# Replacements in a minibinder against a Sphingomonas ATPase

The target is an ATPase from Sphingomonas, possibly a single domain of it, and the binder is a 72-residue helical minibinder. All structures and outcomes here come from computed predictions of the interface, not from measurements.

Target sequence: MAEAATQIRVPVERTAPDAIRLERLLDAPVEKVWRYLTEAELRSQWFMGGTDATGVGEFDLLVDHDRLSDEAVPYPESYASFKGATWTEKVIRFEPPRLLETTFQSGKNGTVKYELFPEGERTRLVLTHGGITSGTGAQDFGSGWNSHLTVLEERLAGRGVKNFWALHARSKEAVAKALAAQA

Starting design: VSRAEVAKATEDLRFKLFNFLFGGADPEDELVRAVGKDYKILKDAYEASPSESFASDDVKEAVRMSKILVKQ

Predicted complex (target, then binder):
Amino acid sequence: MAEAATQIRVPVERTAPDAIRLERLLDAPVEKVWRYLTEAELRSQWFMGGTDATGVGEFDLLVDHDRLSDEAVPYPESYASFKGATWTEKVIRFEPPRLLETTFQSGKNGTVKYELFPEGERTRLVLTHGGITSGTGAQDFGSGWNSHLTVLEERLAGRGVKNFWALHARSKEAVAKALAAQA
Amino acid sequence: VSRAEVAKATEDLRFKLFNFLFGGADPEDELVRAVGKDYKILKDAYEASPSESFASDDVKEAVRMSKILVKQ
Repeated sequence: MAEAATQIRVPVERTAPDAIRLERLLDAPVEKVWRYLTEAELRSQWFMGGTDATGVGEFDLLVDHDRLSDEAVPYPESYASFKGATWTEKVIRFEPPRLLETTFQSGKNGTVKYELFPEGERTRLVLTHGGITSGTGAQDFGSGWNSHLTVLEERLAGRGVKNFWALHARSKEAVAKALAAQA
Repeated sequence: VSRAEVAKATEDLRFKLFNFLFGGADPEDELVRAVGKDYKILKDAYEASPSESFASDDVKEAVRMSKILVKQ
């Protein structure tokens, strides 16, 4: 028999010793979600800016956490100088509007695959981060993805996140519990 | 400070800073202390061999970012 509809949702699932998976049902059609993954201006509203991902090849990520909170939450003074930091990644697979795969930390900690599945006017996003080499990577990267995907979910629903730093603190706790339960 | 130690410290620093910035982690924990250690290795290499310290944009960027964390 089917379980209750409000069963426990796992914020991060470890799918292999070096891989994690996250899933969200997003309040937007596939084409709009694709733009939020690939267009730097839209991507900066939930993740990182930089340059557009327009096909297989290099693109840049640019950090600006101020774009992630709806309220004027001051960057802690010690973090303010990191605004504008950039990293170069590579698009490995580019199959619009359904599949994007990129390197993570230039491949040193694997790759991230975004898969989009239309569900009427909504989109199911499955994010798989595989090839993790960091011993704490499931916790660290899972927490970051959980936080950023929550911002994406809120943005696409026409809402926002008041304070990203508070969201991330909750994400770290939730991810730690989920991973411990899967051990 | 050898080239191998500089290369490893650069890689460690960029990895730690990316994770720090990706998650918005608090810099007041073990991470800040570890970054400060890597920064000191890179700073010492800069002062000992300035021409080698400017070998790559990655090293220059890692040094810039780590100076911010160490001065906390």

The binder sits on the target mainly through helix 1. Binder Phe18 lies against target Met48, Trp87, Phe104 and Gln105, while binder Phe22 nestles among target Phe47, Phe104, Phe141, Gly144, Trp145 and His148. Binder Leu17, Phe20 and Leu21 gather around target Phe82, joined by Met65 and Leu69 from binder helix 3. The loop after helix 1 meets target Tyr79, and binder Glu11 forms a salt bridge with target Lys108.

This design is the initial running best. Every replacement is made in the binder.

## Trial 1: p.Phe20Trp and p.Phe22Leu

In helix 1, Phe20 rests on target Tyr79 and Phe82, and Phe22 fills the aromatic pocket around target Trp145. The pair is predicted to be damaging, and no reliable pose emerges. Leucine may underfill the pocket, or tryptophan may be too bulky for its site.

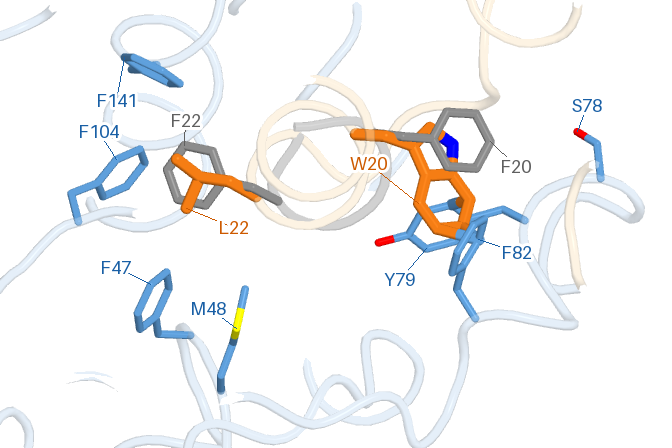
Binder p.Phe20Trp and p.Phe22Leu near target Phe47, Tyr79, Phe82 and Phe104, with old side chains gray, new ones orange and target residues blue. Only one of the repeated predictions is pictured each time, with dashes for its possible hydrogen bonds; the discussion ignores those that don't recur across predictions.

## Trial 2: p.Phe22Val and p.Gly23Tyr

The pocket residue Phe22 changes along with Gly23, whose backbone hydrogen-bonds to target His168. The modelled interface deteriorates, leaving the binder's placement uncertain. Valine probably cannot reach as deep as a phenyl ring, and tyrosine may crowd the end of helix 1.

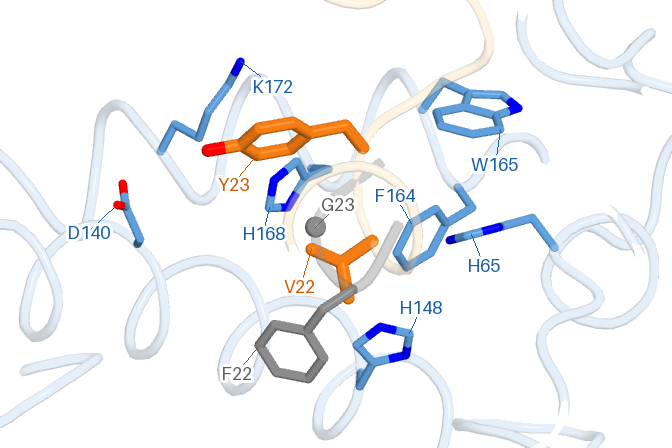
Binder p.Phe22Val and p.Gly23Tyr, laid onto the earlier pose, near target His148, Trp165 and His168.

## Trial 3: p.Asn19Phe and p.Leu69Phe

Asn19 in helix 1 hydrogen-bonds to target Gln105 and touches target Phe141; Leu69 in helix 3 contacts target Phe82. These replacements are predicted to destabilize the complex. No dependable contacts can be read, though phenylalanine's inability to form a side-chain hydrogen bond at position 19 is one possible cause.

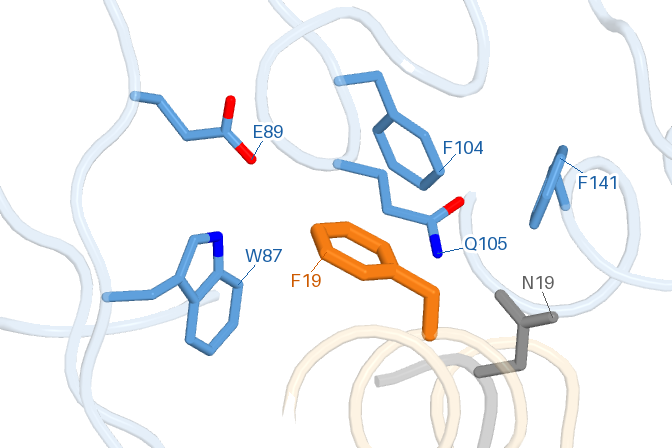
Binder p.Asn19Phe near target Phe104, Gln105 and Phe141.

## Trial 4: p.Leu21Phe and p.Glu61Ala

Leu21 in helix 1 sits among target Val63, His65, Phe82 and Trp87, whereas Glu61 in helix 3 only grazes target Ala85. The change is predicted to be damaging, with no well-defined docking. A rigid ring may fit the leucine's niche poorly, but its effect is not isolated.

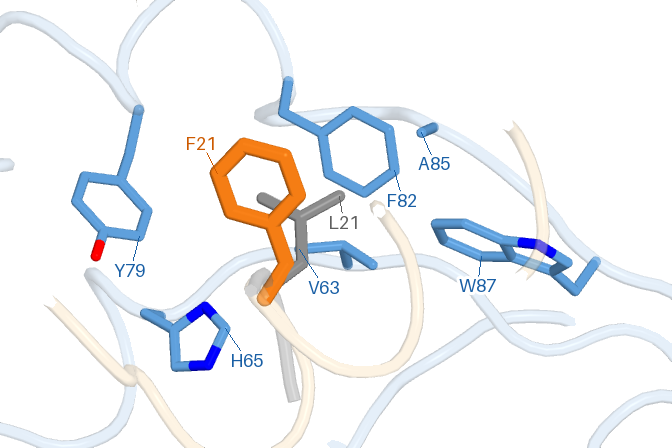
Binder p.Leu21Phe among target Val63, His65, Phe82 and Trp87.

## Trial 5: p.Arg14Lys and p.Asn19Ser

Arg14 in helix 1 brushes target Thr86 and Trp87, and Asn19 meets target Gln105 and Phe141. The pair is predicted to be tolerated, and the running best stays as it is.

Lys14 hydrogen-bonds to the backbone of target Thr86 and lies against target Trp87. Ser19 keeps the bond to target Gln105 but leaves target Phe141. Both replacements preserve polar character, which may explain the even result.

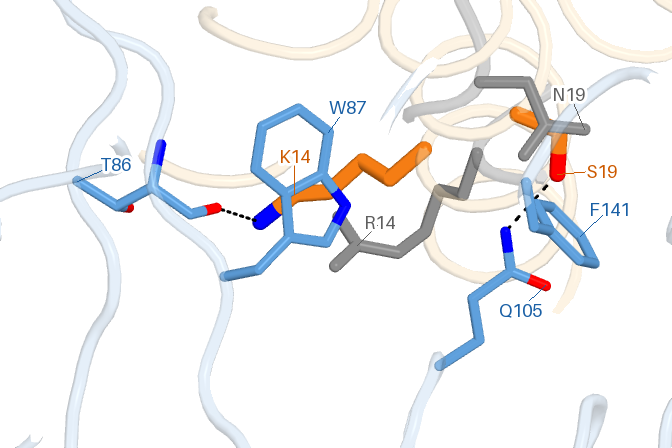
Binder p.Arg14Lys and p.Asn19Ser with target Thr86, Trp87, Gln105 and Phe141.

## Trial 6: p.Phe18Arg

Phe18, in helix 1, presses against target Met48, Trp87, Phe104 and Gln105. Arginine here is predicted to destabilize the complex, and the binder cannot be placed with confidence. The likely cost is trading an aromatic ring for a charge in a largely nonpolar site.

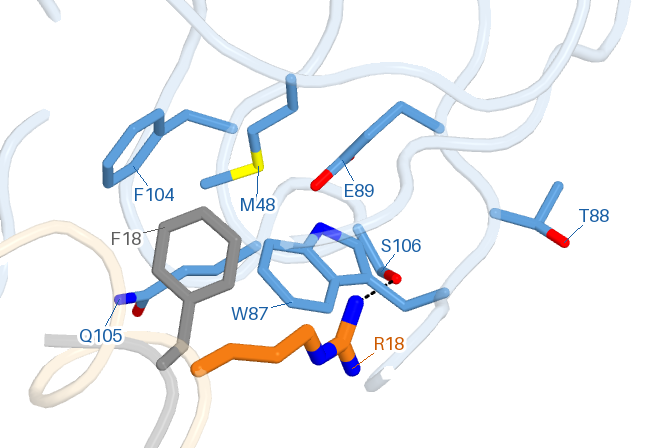
Binder p.Phe18Arg near target Met48, Trp87 and Phe104.

## Trial 7: p.Gly23Phe and p.Ile68Thr

Gly23 offers its backbone to target His168, and Ile68 in helix 3 skims target Ser78 and Ser81. The modelled interface deteriorates and its geometry becomes unclear. As in trial 2, position 23 may lack room for a ring, although neither trial tests it alone.

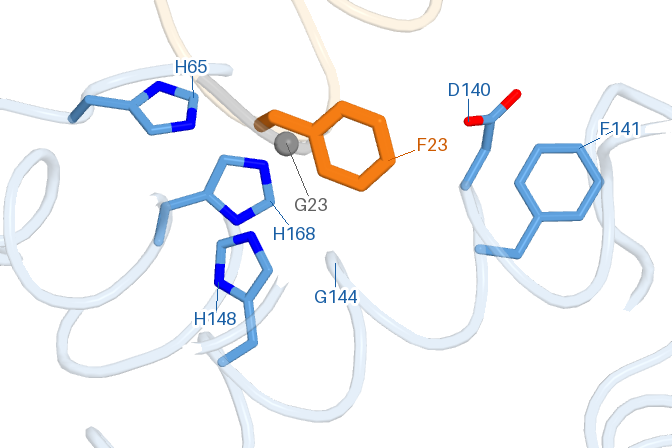
Binder p.Gly23Phe near target Gly144, His148 and His168.

## Trial 8: p.Asn19Ser and p.Ile41Val

Asn19 contacts target Gln105 and Phe141, while Ile41 in helix 2 has no lasting contact with the target. The combination is predicted to be advantageous and becomes the running best.

Ser19 retains the bond to target Gln105, and the backbone of binder Gly24 gains hydrogen bonds to target Tyr79 and His168. Smaller side chains may let the loop settle closer. However, Ser19 brings no net gain alongside Lys14 in trial 5, so neither replacement can take sole credit.

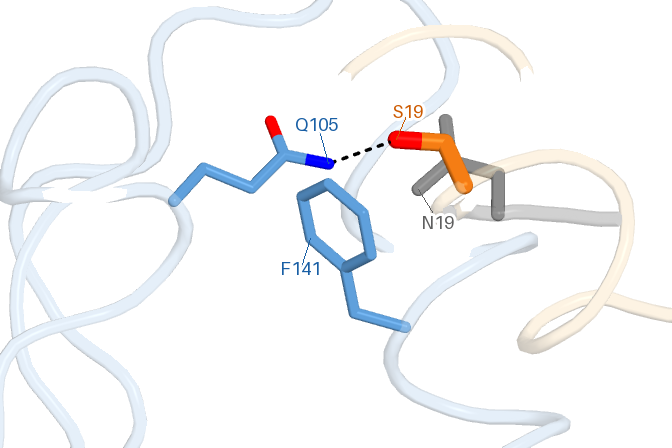
Binder p.Asn19Ser beside target Gln105 and Phe141.

## Trial 9: p.Arg14Met

In the running best, Arg14 hydrogen-bonds to the backbone of target Thr86 and leans on target Trp87. With methionine the modelled interface improves greatly, and the replacement is carried forward.

Met14 lies across target Phe82, Ala85 and Trp87. Binder Leu17 now reaches target Tyr79, and binder Phe18 reaches target Phe82, although some hydrogen bonds disappear. This hydrophobic patch seems to suit a flexible, uncharged side chain better than arginine or lysine.

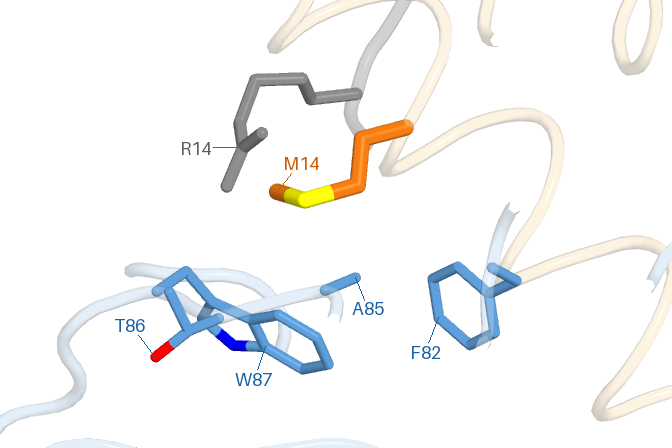
Binder p.Arg14Met with target Phe82, Ala85, Thr86 and Trp87.

## Trial 10: p.Phe20Trp

Phe20 now engages target Tyr79 through both packing and a backbone hydrogen bond. Tryptophan is predicted to be severely damaging.

Trp20 still touches target Tyr79 but loses the bond, and binder Pro27 parts from target Pro76 and Ser78. The larger ring probably disturbs the seating of the neighboring loop, and may also contribute to the result of trial 1.

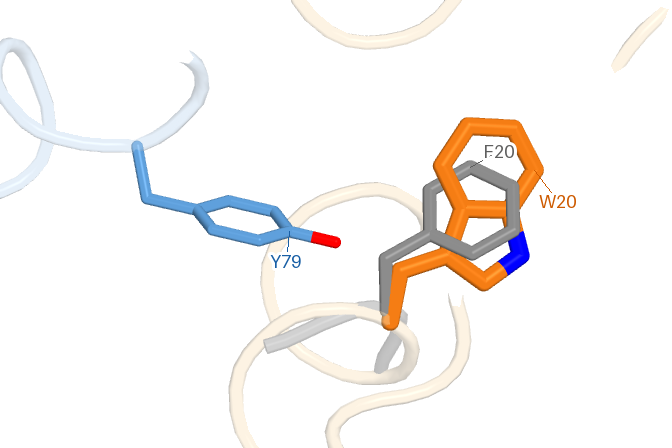
Binder p.Phe20Trp beside target Tyr79.

## Trial 11: p.Leu21Val and p.Ala25Thr

Leu21 contacts target His65, Tyr79, Phe82 and Trp165, with a backbone bond to target His168. In the loop, the Ala25 backbone bonds to target Tyr79. The modelled interface deteriorates sharply, and no trustworthy pose remains. Valine is shorter and less suited to a helix, and branched threonine may strain the loop; either could be responsible.

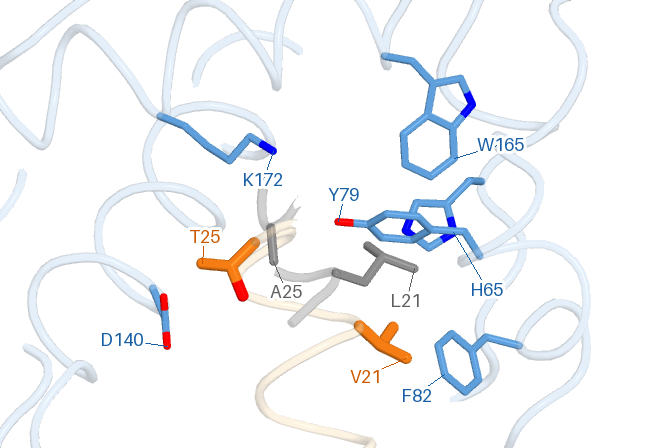
Binder p.Leu21Val and p.Ala25Thr near target His65, Tyr79, Phe82 and Trp165.

## Trial 12: p.Leu17Met and p.Ala55Ser

Leu17 in helix 1 touches target Tyr79 and Phe82, while the loop residue Ala55 has no regular target partner. The modelled interface is about as good as before, and neither replacement is kept. Met17 reaches the same rings, suggesting that a similarly sized nonpolar chain serves equally well.

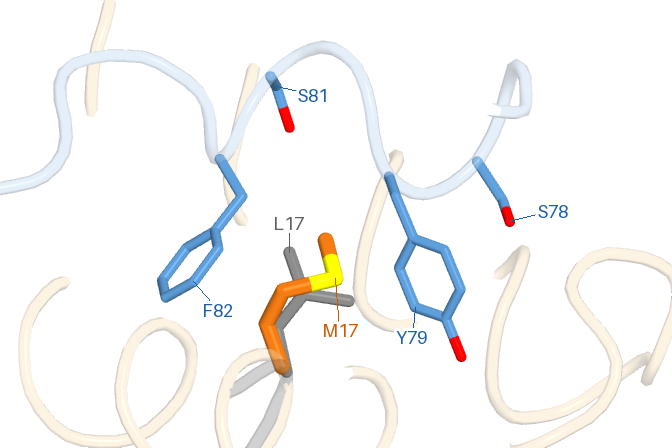
Binder p.Leu17Met near target Tyr79 and Phe82.

## Trial 13: p.Asp26Gln and p.Pro27Thr

In the loop after helix 1, Asp26 lightly touches target Tyr79 and Lys172. Pro27 rests on target Pro76 and Tyr79, its backbone bonded to target Ser78. The pair is predicted to destabilize the complex strongly.

Gln26 takes over contacts with target Pro76 and Ser78, while Thr27 scarcely reaches the target. The binder shifts, and despite new salt bridges to target Lys108, Met14 leaves its hydrophobic patch. Proline's rigidity may help align the binder, but the two replacements are not separated.

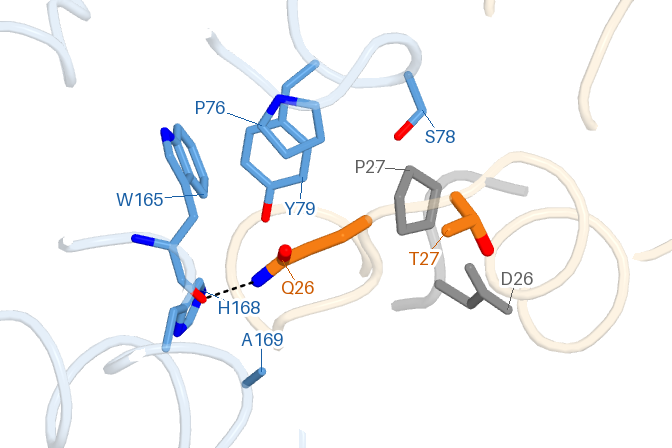
Binder p.Asp26Gln and p.Pro27Thr near target Pro76, Ser78, Tyr79 and Trp165.

## Trial 14: p.Met14Arg and p.Phe15Tyr

Met14 covers target Phe82, Ala85 and Trp87, and its helix neighbor Phe15 meets target Trp87, Gln105, Ser106 and Lys108. Together the replacements are predicted to be highly damaging.

Arg14 bonds to the backbone of target Thr86, and Tyr15 to target Gln105 and Ser106, but neither packs against target Trp87. In line with trial 9, polar contacts apparently fail to repay lost nonpolar packing. The tyrosine's own effect is unknown.

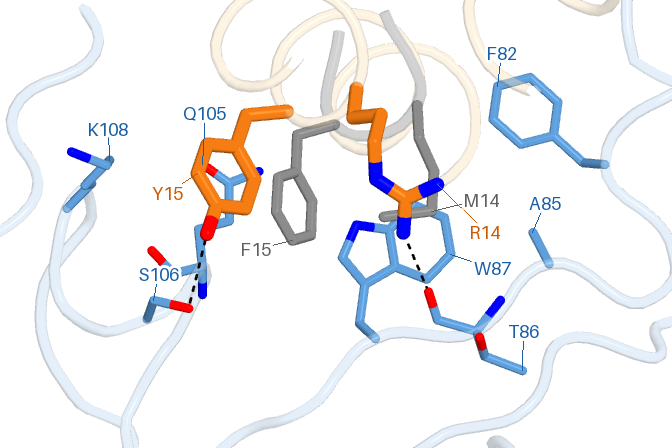
Binder p.Met14Arg and p.Phe15Tyr near target Thr86, Trp87, Gln105 and Ser106.

## Trial 15: p.Phe20Leu and p.Ala48Gly

Phe20 lies against target Tyr79 and bonds to it through the backbone; Ala48 in helix 2 makes no persistent target contact. The modelled interface improves, so both replacements enter the running best.

Leu20 keeps the bond without the packing, and the backbone of binder Gly36 gains a hydrogen bond to target Ser81. Less bulk at position 20 may ease the approach of helix 2. That would agree with trial 10, though Gly48 could also contribute.

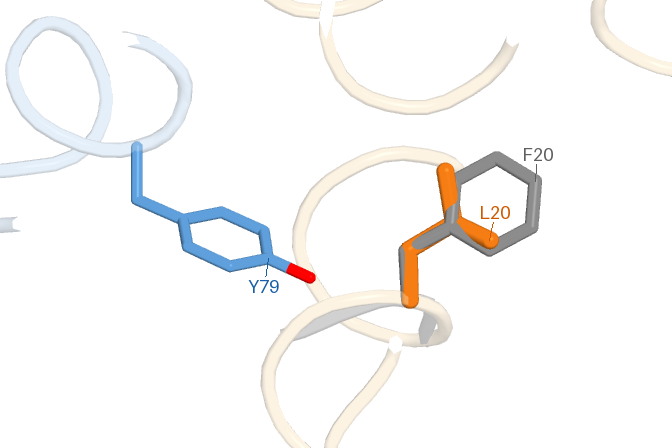
Binder p.Phe20Leu beside target Tyr79.

## Trial 16: p.Val32Phe

Val32 in helix 2 touches target Tyr79. Phenylalanine is predicted to destabilize the complex. Phe32 still meets that tyrosine, but binder Leu17 and Leu20 lose their interactions with it, and binder Gly36 loses its bond to target Ser81. Crowding is a plausible cause.

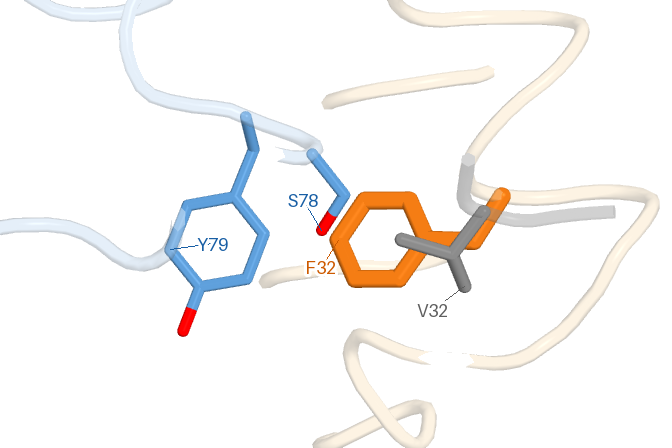
Binder p.Val32Phe near target Ser78 and Tyr79.

## Trial 17: p.Ser2Thr

Ser2, at the binder's N terminus, has no consistent contact with the target. Threonine is predicted to be tolerated and is not carried forward. It also stays off the interface, which probably explains the lack of change.

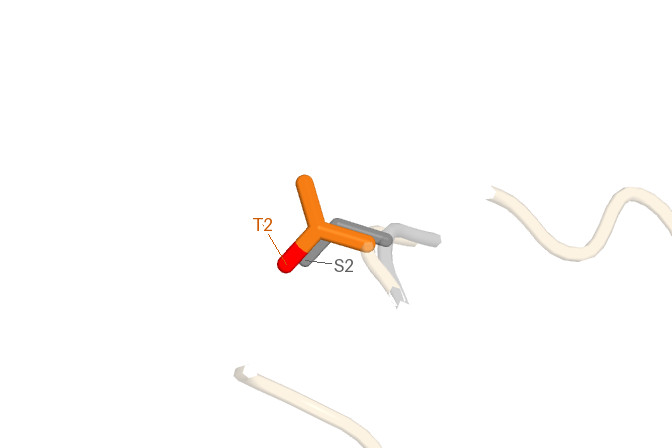
Binder p.Ser2Thr, with no target residue close enough to draw.

## The final design and what the target wants

The overall best is the design from trial 15, carrying p.Arg14Met, p.Asn19Ser, p.Phe20Leu, p.Ile41Val and p.Ala48Gly. Its interface is confidently modelled and predicted to be far better than that of the starting design.

Final design: VSRAEVAKATEDLMFKLFSLLFGGADPEDELVRAVGKDYKVLKDAYEGSPSESFASDDVKEAVRMSKILVKQ

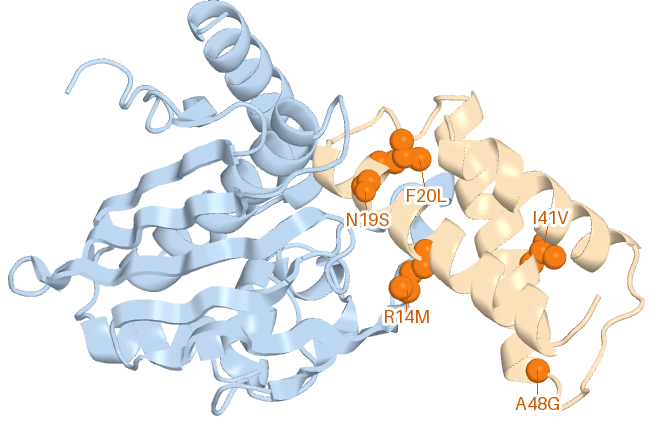
The whole final complex, with the target pale blue, the binder pale orange and side chains that differ from the start as orange spheres.

The predictions favor a hydrophobic face on binder helix 1. The clearest evidence supports methionine at 14, against target Phe82, Ala85 and Trp87, and phenylalanine over arginine at 18. Binder Phe15, Leu21 and Phe22 also carry the interface and appear worth keeping, though they are only tested in paired replacements. Position 17 accepts leucine or methionine, and a small polar residue at 19 preserves the bond to target Gln105.

Around target Tyr79, the predictions favor modest side chains, such as binder Leu20 and Val32, and an unchanged stretch from binder Gly23 to Pro27 that supplies backbone hydrogen bonds. They disfavor larger side chains at binder positions 20 and 32, possibly rings at 23, and charge in place of nonpolar packing beside target Trp87.